The target is the nucleoid-associated protein COY57_00490 from Bacteroidota, possibly just one domain of it. The nanobody binds, as modelled, where the target's strands lie beside its helices. Nothing is measured in a lab: structures and effects alike are computed.

Target sequence: MFDKFLGKNLMGKMGEMQKQMEEMKQKLENISVIGEAENGKVKVVSNGNRMIRSITIDEDFKTSSSTSILQDAIILASNRALEQAERVEKSEMSHAAMGILPGLG

Starting nanobody: QVQLVESGGGLVQVGGSLRLSCVVSGSISSGYAIGWYRQAPGKRREMVADIISERYIDYAGSVKGRFTISRDNAKKTSYLQMNNVKPEDTGVYYCRLIDFREYWGQGTQVTVSS

Modelled complex:
């Protein structure tokens, strides 16, 4: 009986956390973050779920740059956007955790 | 085409208050970030406040506790409440929006006088 009661309470908390995580994924889908490289000549937008939504390259920079310079700039801007998405996700997860465990903080 | 129009700038006394508005027109996604940047003469444009999500709002250290950013999604408007203004708050204030692309307004001048 004690083990069944304890297990039911844990399943309830896990169910609440899973529901909040699903809601958070939906919220993060509709968040936009940006990363830049080459003084803004390359810009990458990601959503909060780290899906890249756009890449914008300054036309003069595109025309004057080698393929490797372009690739490096896109990688850097992309990673900066993904880092920002991660920070937003961590902030949302911290709030969700406080909602499940309100006495801790 | 997305356009951002700032308003509410002007002359304000040191220690006073001012409220800036940024009205967004055109077709934007529901998942946009919106914020305020400022530029003093001879200086780089700097972030003042940024709403990335309902729970992720970033402020420059120099304005934290004095300025409050908010937004009204029904009106597609962001507000910057500037309280206890200081001379170093003088500059052109720009609204920035990010959805699939980055958009900027034309700016509104804020001048803090003693």
């Amino acid at each position: 009986m004690f083990d069944k009661f304890l297990g039911k309470n844990l399943m309830g908390k896990m169910g609440e956390m899973q529901k909040q995580m699903e809601e958070m994924k939906q919220k993060l889908e509709n968040i936009s973050v940006i990363g830049e490289a080459e003084n803004g000549k390359v810009k990458v937008v990601s959503n909060g779920n780290r899906m890249i939504r756009s890449i914008t390259i300054d036309e003069d920079f595109k025309t004057s740059s080698s393929t490797s310079i372009l690739q490096d700039a896109i990688i850097l801007a992309s990673n900066r956007a993904l880092e920002q998405a991660e920070r937003v996700e961590k902030s949302e997860m911290s709030h969700a955790a406080m909602g499940i465990l309100p006495g801790l903080g | 085409q997305v356009q951002l129009v700032e308003s509410g700038g002007g002359l304000v006394q040191v220690g006073g208050s001012l409220r800036l508005s940024c009205v967004v027109s055109g077709s934007i996604s529901s998942g946009y970030a919106i914020g305020w940047y400022r530029q003093a003469p001879g200086k780089r444009r700097e972030m003042v406040a940024d709403i990335i999500s309902e729970r992720y709002i970033d402020y420059a250290g120099s304005v934290k506790g004095r300025f409050t950013i908010s937004r009204d999604n029904a009106k597609k408007t962001s507000y910057l409440q500037m309280n206890n203004v200081k001379p170093e708050d003088t500059g052109v204030y720009y609204c920035r929006l990010i959805d699939f692309r980055e958009y900027w307004g034309q700016g509104t001048q804020v001048t803090v006088s003693s």

Numbering is sequential along each chain. Every substitution is in the nanobody, and each mutant is compared with the working design, the best so far.

What happens on changing glycine 31 to tyrosine in CDR1?

Prediction: The substitution is deleterious. Gly31 hydrogen-bonds through its backbone to target Ser32, whereas the mutant cannot be placed reliably. Such a close backbone approach may leave no room for a ring.

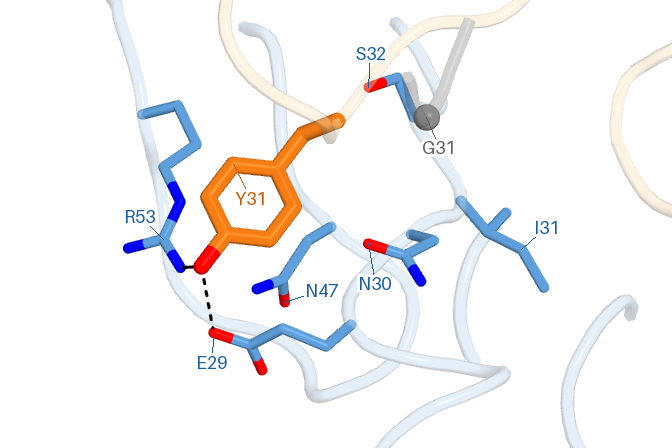
Glycine 31 to tyrosine near target Asn30, Ile31 and Ser32, with the old side chain gray, the new one orange and target residues blue. Dashes in these pictures mark polar contacts in a single prediction; a bond that most other predictions lack is treated as absent in the text.

What about alanine 33 to asparagine, also in CDR1?

Prediction: The effect is neutral. Ala33 only grazes target Ser32, while Asn33 hydrogen-bonds to its backbone. Nanobody Ile98 gains contact with that serine, but Gly31 loses a bond to it, so the changes may cancel.

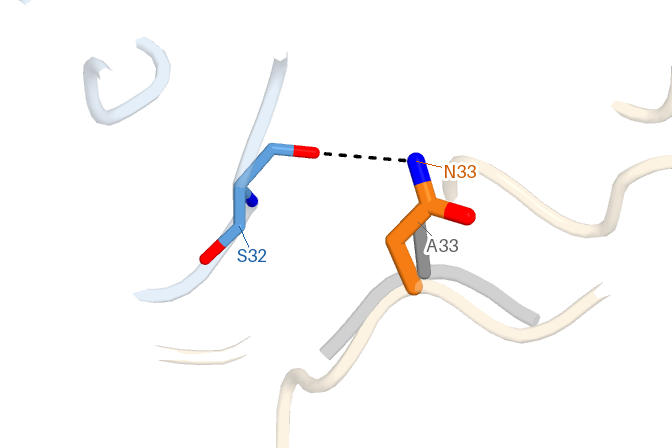
Alanine 33 to asparagine beside target Ser32.

How does changing glutamate 102 to aspartate in CDR3 fare?

Prediction: It is beneficial and enters the working design. Both acids touch target Ile34 and form a salt bridge with Lys43, but the shorter one no longer crowds the target's negative Glu36. That relief probably outweighs nanobody Arg96 nearing Lys43 and Phe100 losing contact with target Arg53.

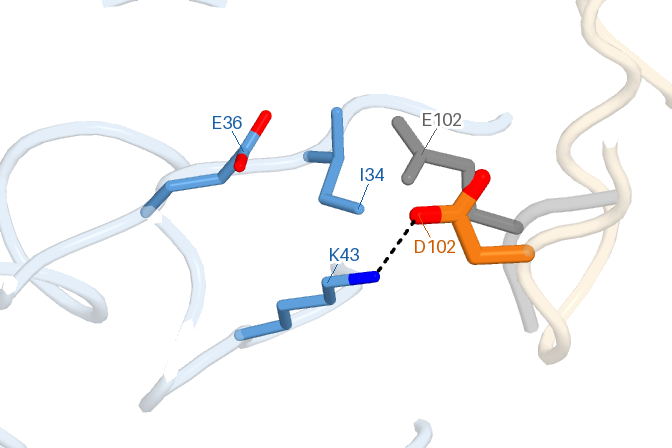
Glutamate 102 to aspartate with target Ile34, Glu36 and Lys43.

What follows from isoleucine 52 to threonine in CDR2 plus arginine 96 to leucine in CDR3?

Prediction: The pair is strongly deleterious, leaving no dependable complex. Ile52 rests against target Gln84 and Val88, and Arg96 pairs with target Glu36. Either the reduced hydrophobic surface or the missing charge could be responsible.

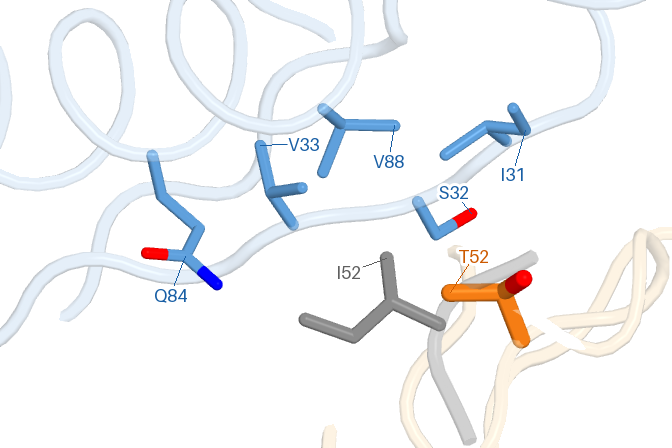
Isoleucine 52 to threonine, overlaid on the earlier complex near target Gln84 and Val88.

Within CDR2, what do serine 53 to threonine and arginine 55 to serine do?

Prediction: Together they are beneficial, and both are kept. Thr53 retains serine's contact with target Ile31 and hydrogen bond to Glu92, and adds packing against Glu92. Ser55 replaces a salt bridge to Glu92 with a hydrogen bond and drops a bond to target His95, but escapes the like charge of target Lys27. Snugger packing or reduced repulsion might explain the gain.

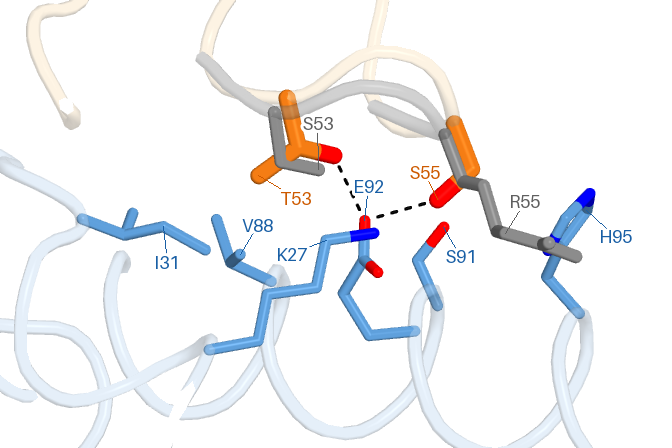
Serine 53 to threonine and arginine 55 to serine among target Lys27, Ile31, Glu92 and His95.

What if the mutant combines alanine 33 to threonine with tyrosine 56 to asparagine in CDR2?

Prediction: This combination is deleterious. Thr33 bonds to the backbone of target Ser32. Tyr56 covers target Arg87, Val88 and Ser91, whereas Asn56 packs only against Val88 and hydrogen-bonds to Ser91 and Glu92. The new bonds may not repay the lost ring, though neither substitution is isolated.

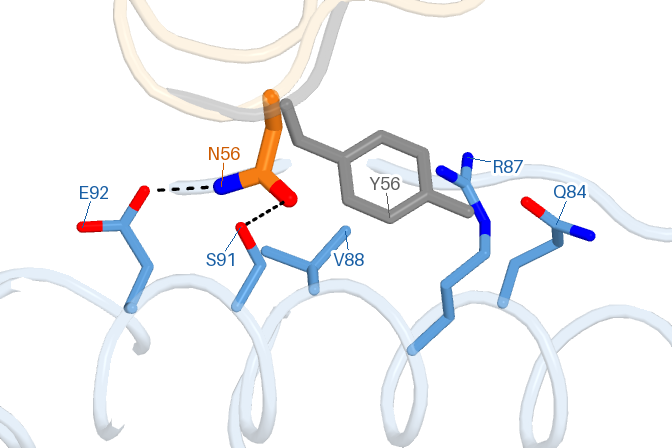
Tyrosine 56 to asparagine near target Arg87, Val88, Ser91 and Glu92.

How about tyrosine 56 to phenylalanine?

Prediction: This one is neutral, so tyrosine stays. Phenylalanine covers the same target residues, suggesting that the ring matters more than its hydroxyl.

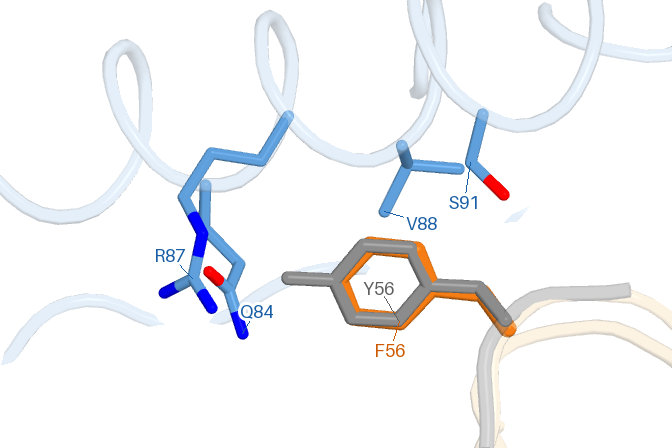
Tyrosine 56 to phenylalanine against target Arg87, Val88 and Ser91.

What results from glycine 31 to threonine?

Prediction: The mutant is deleterious. Thr31 touches target Asn30 and bonds to its backbone, but glycine's backbone pairing with target Ser32 disappears. A side chain here seems to disturb the loop's fit.

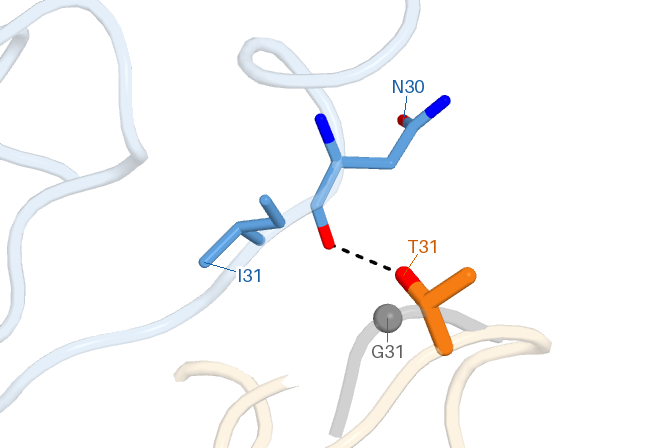
Glycine 31 to threonine beside target Asn30 and Ile31.

In CDR3, what is the effect of arginine 101 to isoleucine?

Prediction: The effect is beneficial, and Ile101 is carried forward. Arginine has no lasting target contact, while isoleucine brushes target Val45, Ser54 and Thr56, and nanobody Arg96 now reaches target Ile34. These light contacts only partly explain the gain.

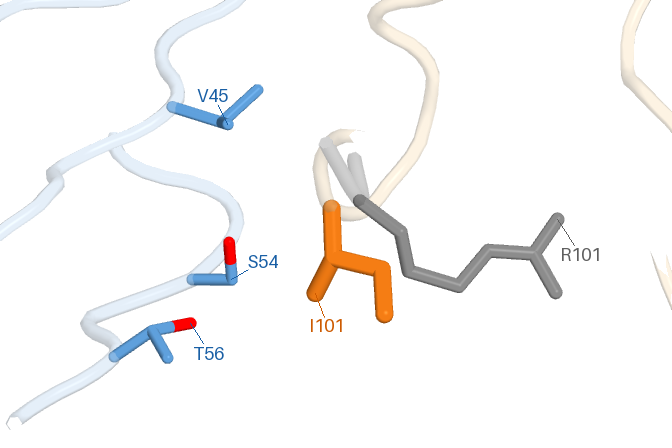
Arginine 101 to isoleucine near target Val45, Ser54 and Thr56.

Next door, how does phenylalanine 100 to aspartate compare?

Prediction: It is neutral and is not adopted. Packing against target Arg53 and Ser54 goes, but the backbone bond to Ser54 survives, and nanobody Asp99 gains a backbone bond to Arg53. The backbone may count for more here than the ring.

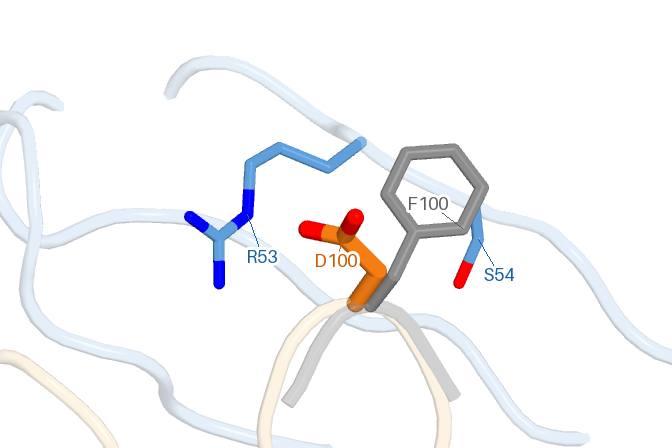
Phenylalanine 100 to aspartate with target Arg53 and Ser54.

With Ile101 present, what does tyrosine 56 to phenylalanine do?

Prediction: Again the substitution is neutral. Either ring lies over target Arg87, Val88 and Ser91, and tyrosine remains.

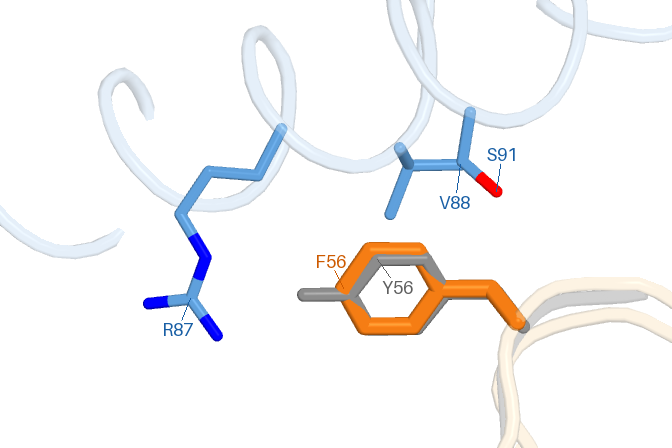
Tyrosine 56 to phenylalanine over target Arg87, Val88 and Ser91.

What comes of arginine 96 to tryptophan?

Prediction: The result is strongly deleterious, with no trustworthy placement on the target. Arg96 touches target Ile34 and forms a salt bridge with Glu36. Both replacements tried here remove that charge, which suggests it is valuable despite the nearby target Lys43.

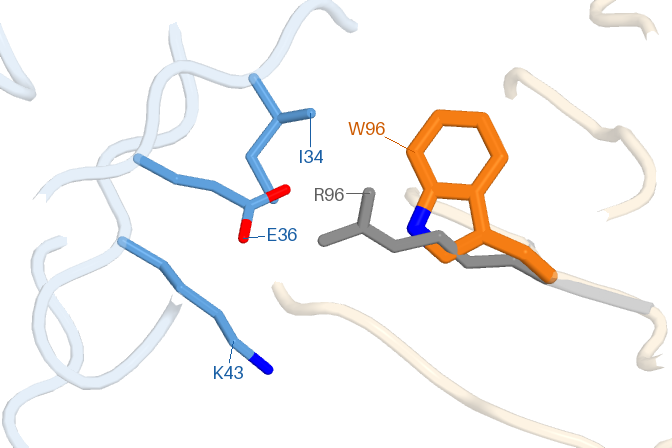
Arginine 96 to tryptophan, overlaid on the earlier complex near target Ile34, Glu36 and Lys43.

And aspartate 102 to asparagine?

Prediction: This is strongly deleterious. Asn102 still touches target Ile34 and Lys43, but the salt bridge is gone. Since the two side chains are almost the same size, charge is the likely cause.

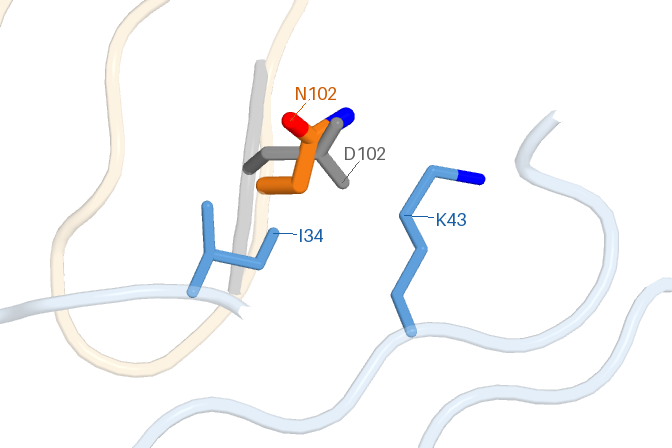
Aspartate 102 to asparagine with target Ile34 and Lys43.

In CDR1, what happens when tyrosine 32 to leucine accompanies alanine 33 to asparagine?

Prediction: The pair is beneficial and joins the working design. Neither Tyr32 nor Leu32 keeps steady contact with the target, while Asn33 bonds to the backbone of target Ser32. Nanobody Ser30 also bonds to Ser32, and Gly31 switches its backbone partner to target Asn30. Elsewhere, Ser55 gains a bond to target Ser91, Ile98 leaves target Val45, and Asp99 releases Ser32. Asn33 alone is neutral in an earlier background, so Leu32 may help by reshaping the loop.

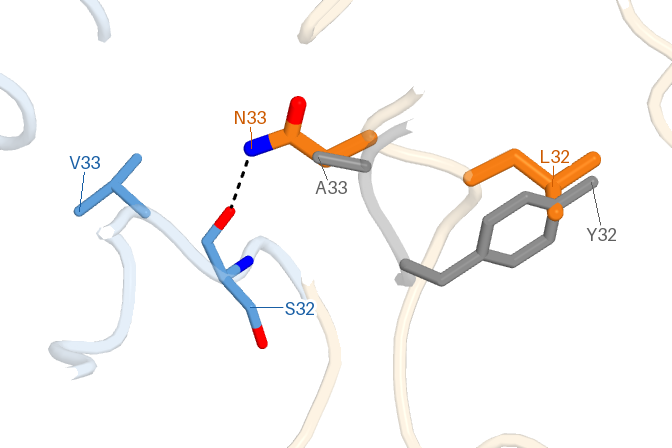
Tyrosine 32 to leucine and alanine 33 to asparagine near target Ser32 and Val33.

How does aspartate 102 to tyrosine turn out?

Prediction: It is strongly deleterious, and the binding arrangement becomes uncertain. Like asparagine, tyrosine cannot supply aspartate's salt bridge to target Lys43, and its bulk may add to the problem.

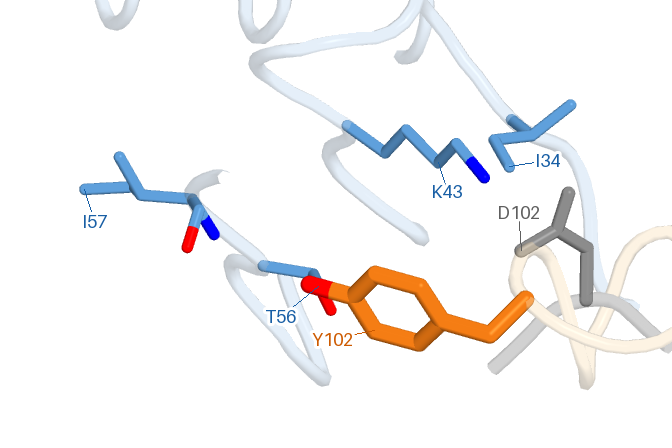
Aspartate 102 to tyrosine, overlaid on the earlier complex near target Ile34 and Lys43.

What about isoleucine 52 to threonine with tyrosine 56 to valine?

Prediction: This double mutant is strongly deleterious and yields no reliable complex. Ile52 contacts target Val33, Gln84 and Val88, while Tyr56 covers its helical patch and now hydrogen-bonds to Arg87. Shrinking both probably uncovers Val88, but their separate effects are unknown.

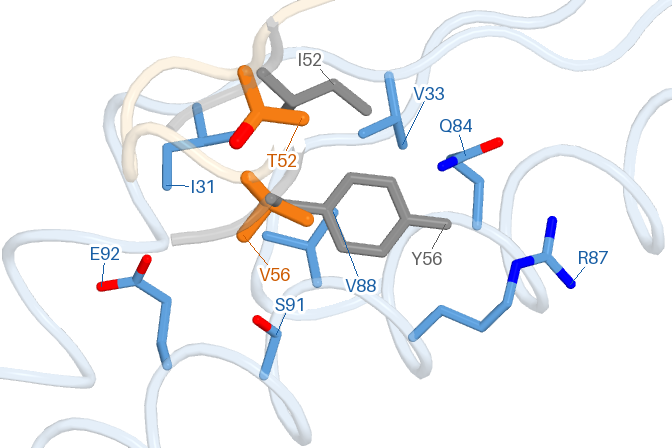
Isoleucine 52 to threonine and tyrosine 56 to valine, overlaid on the earlier complex near target Val33, Arg87 and Val88.

What does tyrosine 56 to glutamate do?

Prediction: The effect is strongly deleterious, and no convincing arrangement emerges. An acid could in principle pair with target Arg87, but it offers no flat surface for Val88 and brings negative charge toward target Glu92. This patch appears to prefer a ring.

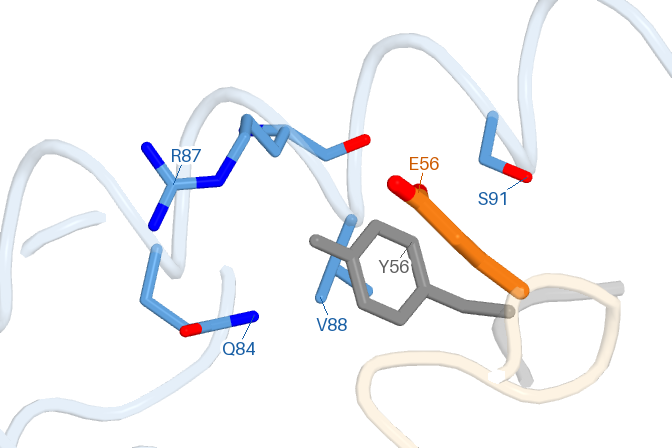
Tyrosine 56 to glutamate, overlaid on the earlier complex near target Arg87, Val88 and Ser91.

How do serine 55 to tyrosine and, in CDR3, isoleucine 98 to valine fare together?

Prediction: They are neutral and are not kept. Tyr55 trades serine's bonds to target Ser91 and Glu92 for packing against Glu92 and a bond to His95. Val98 preserves isoleucine's contacts with target Ser32, Val33 and Ile34. Both may be tolerated, or their effects may offset.

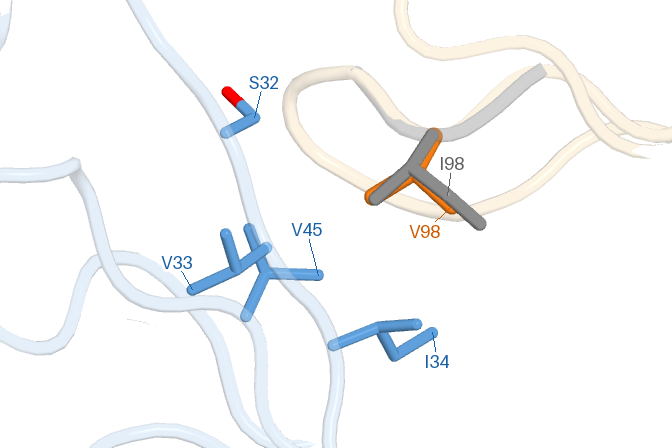
Isoleucine 98 to valine against target Ser32, Val33 and Ile34.

What follows from glycine 31 to serine with isoleucine 98 to leucine?

Prediction: The combination is strongly deleterious. Ser31 keeps the backbone pairing with target Asn30 and adds a bond there, and Leu98 touches the same residues as isoleucine. However, nanobody Arg96 and Asp102 lose their packing against target Ile34, and Asp102 also against Lys43. Either substitution might shift CDR3.

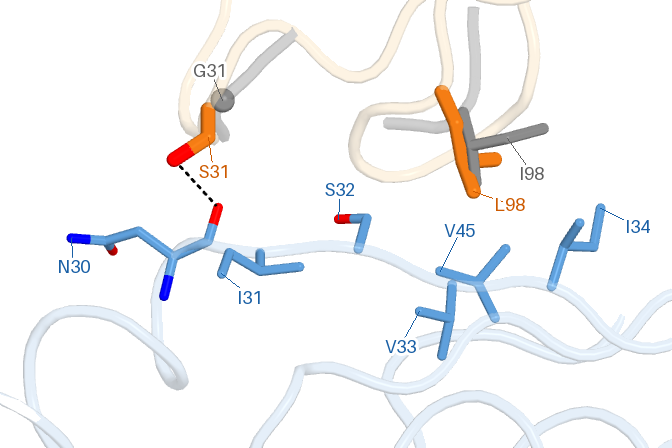
Glycine 31 to serine and isoleucine 98 to leucine along target Asn30 through Ile34.

The best design carries Leu32, Asn33, Thr53, Ser55, Ile101 and Asp102. It is predicted to be far better than the start, with a confidently modelled interface.

Final nanobody: QVQLVESGGGLVQVGGSLRLSCVVSGSISSGLNIGWYRQAPGKRREMVADIITESYIDYAGSVKGRFTISRDNAKKTSYLQMNNVKPEDTGVYYCRLIDFIDYWGQGTQVTVSS

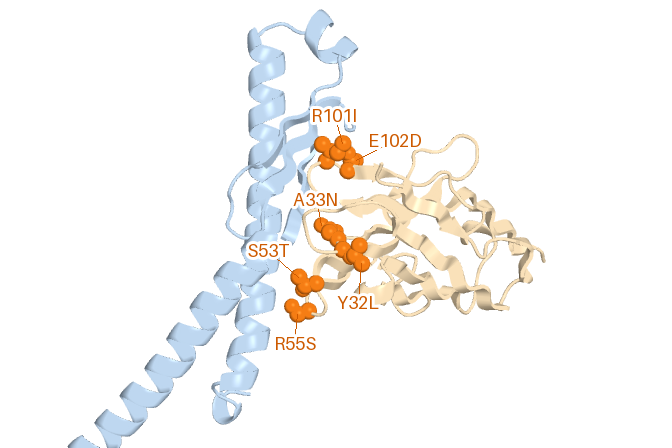
The final complex, with the target pale blue, the nanobody pale orange and side chains that differ from the start as orange spheres.

Against this target, the predictions favor complementary charges in CDR3: Arg96 for target Glu36, and a short acid, Asp102, for target Lys43. Nearby, they favor isoleucine or perhaps valine at 98 against target Ser32 through Ile34, and isoleucine over arginine at 101. Position 100 bonds through its backbone and accepts either phenylalanine or aspartate.

In CDR2, they favor an aromatic ring at 56 beside hydrophobic Ile52, covering target Val88, with Thr53 and Ser55 hydrogen-bonding to target Glu92. In CDR1, they favor Gly31 and the Leu32–Asn33 pair along the target's strand. The changes to avoid are adding a side chain at 31, removing the ring at 56 and neutralizing 96 or 102. Thr52 and Leu98 are also suspect, though each is seen only alongside another substitution.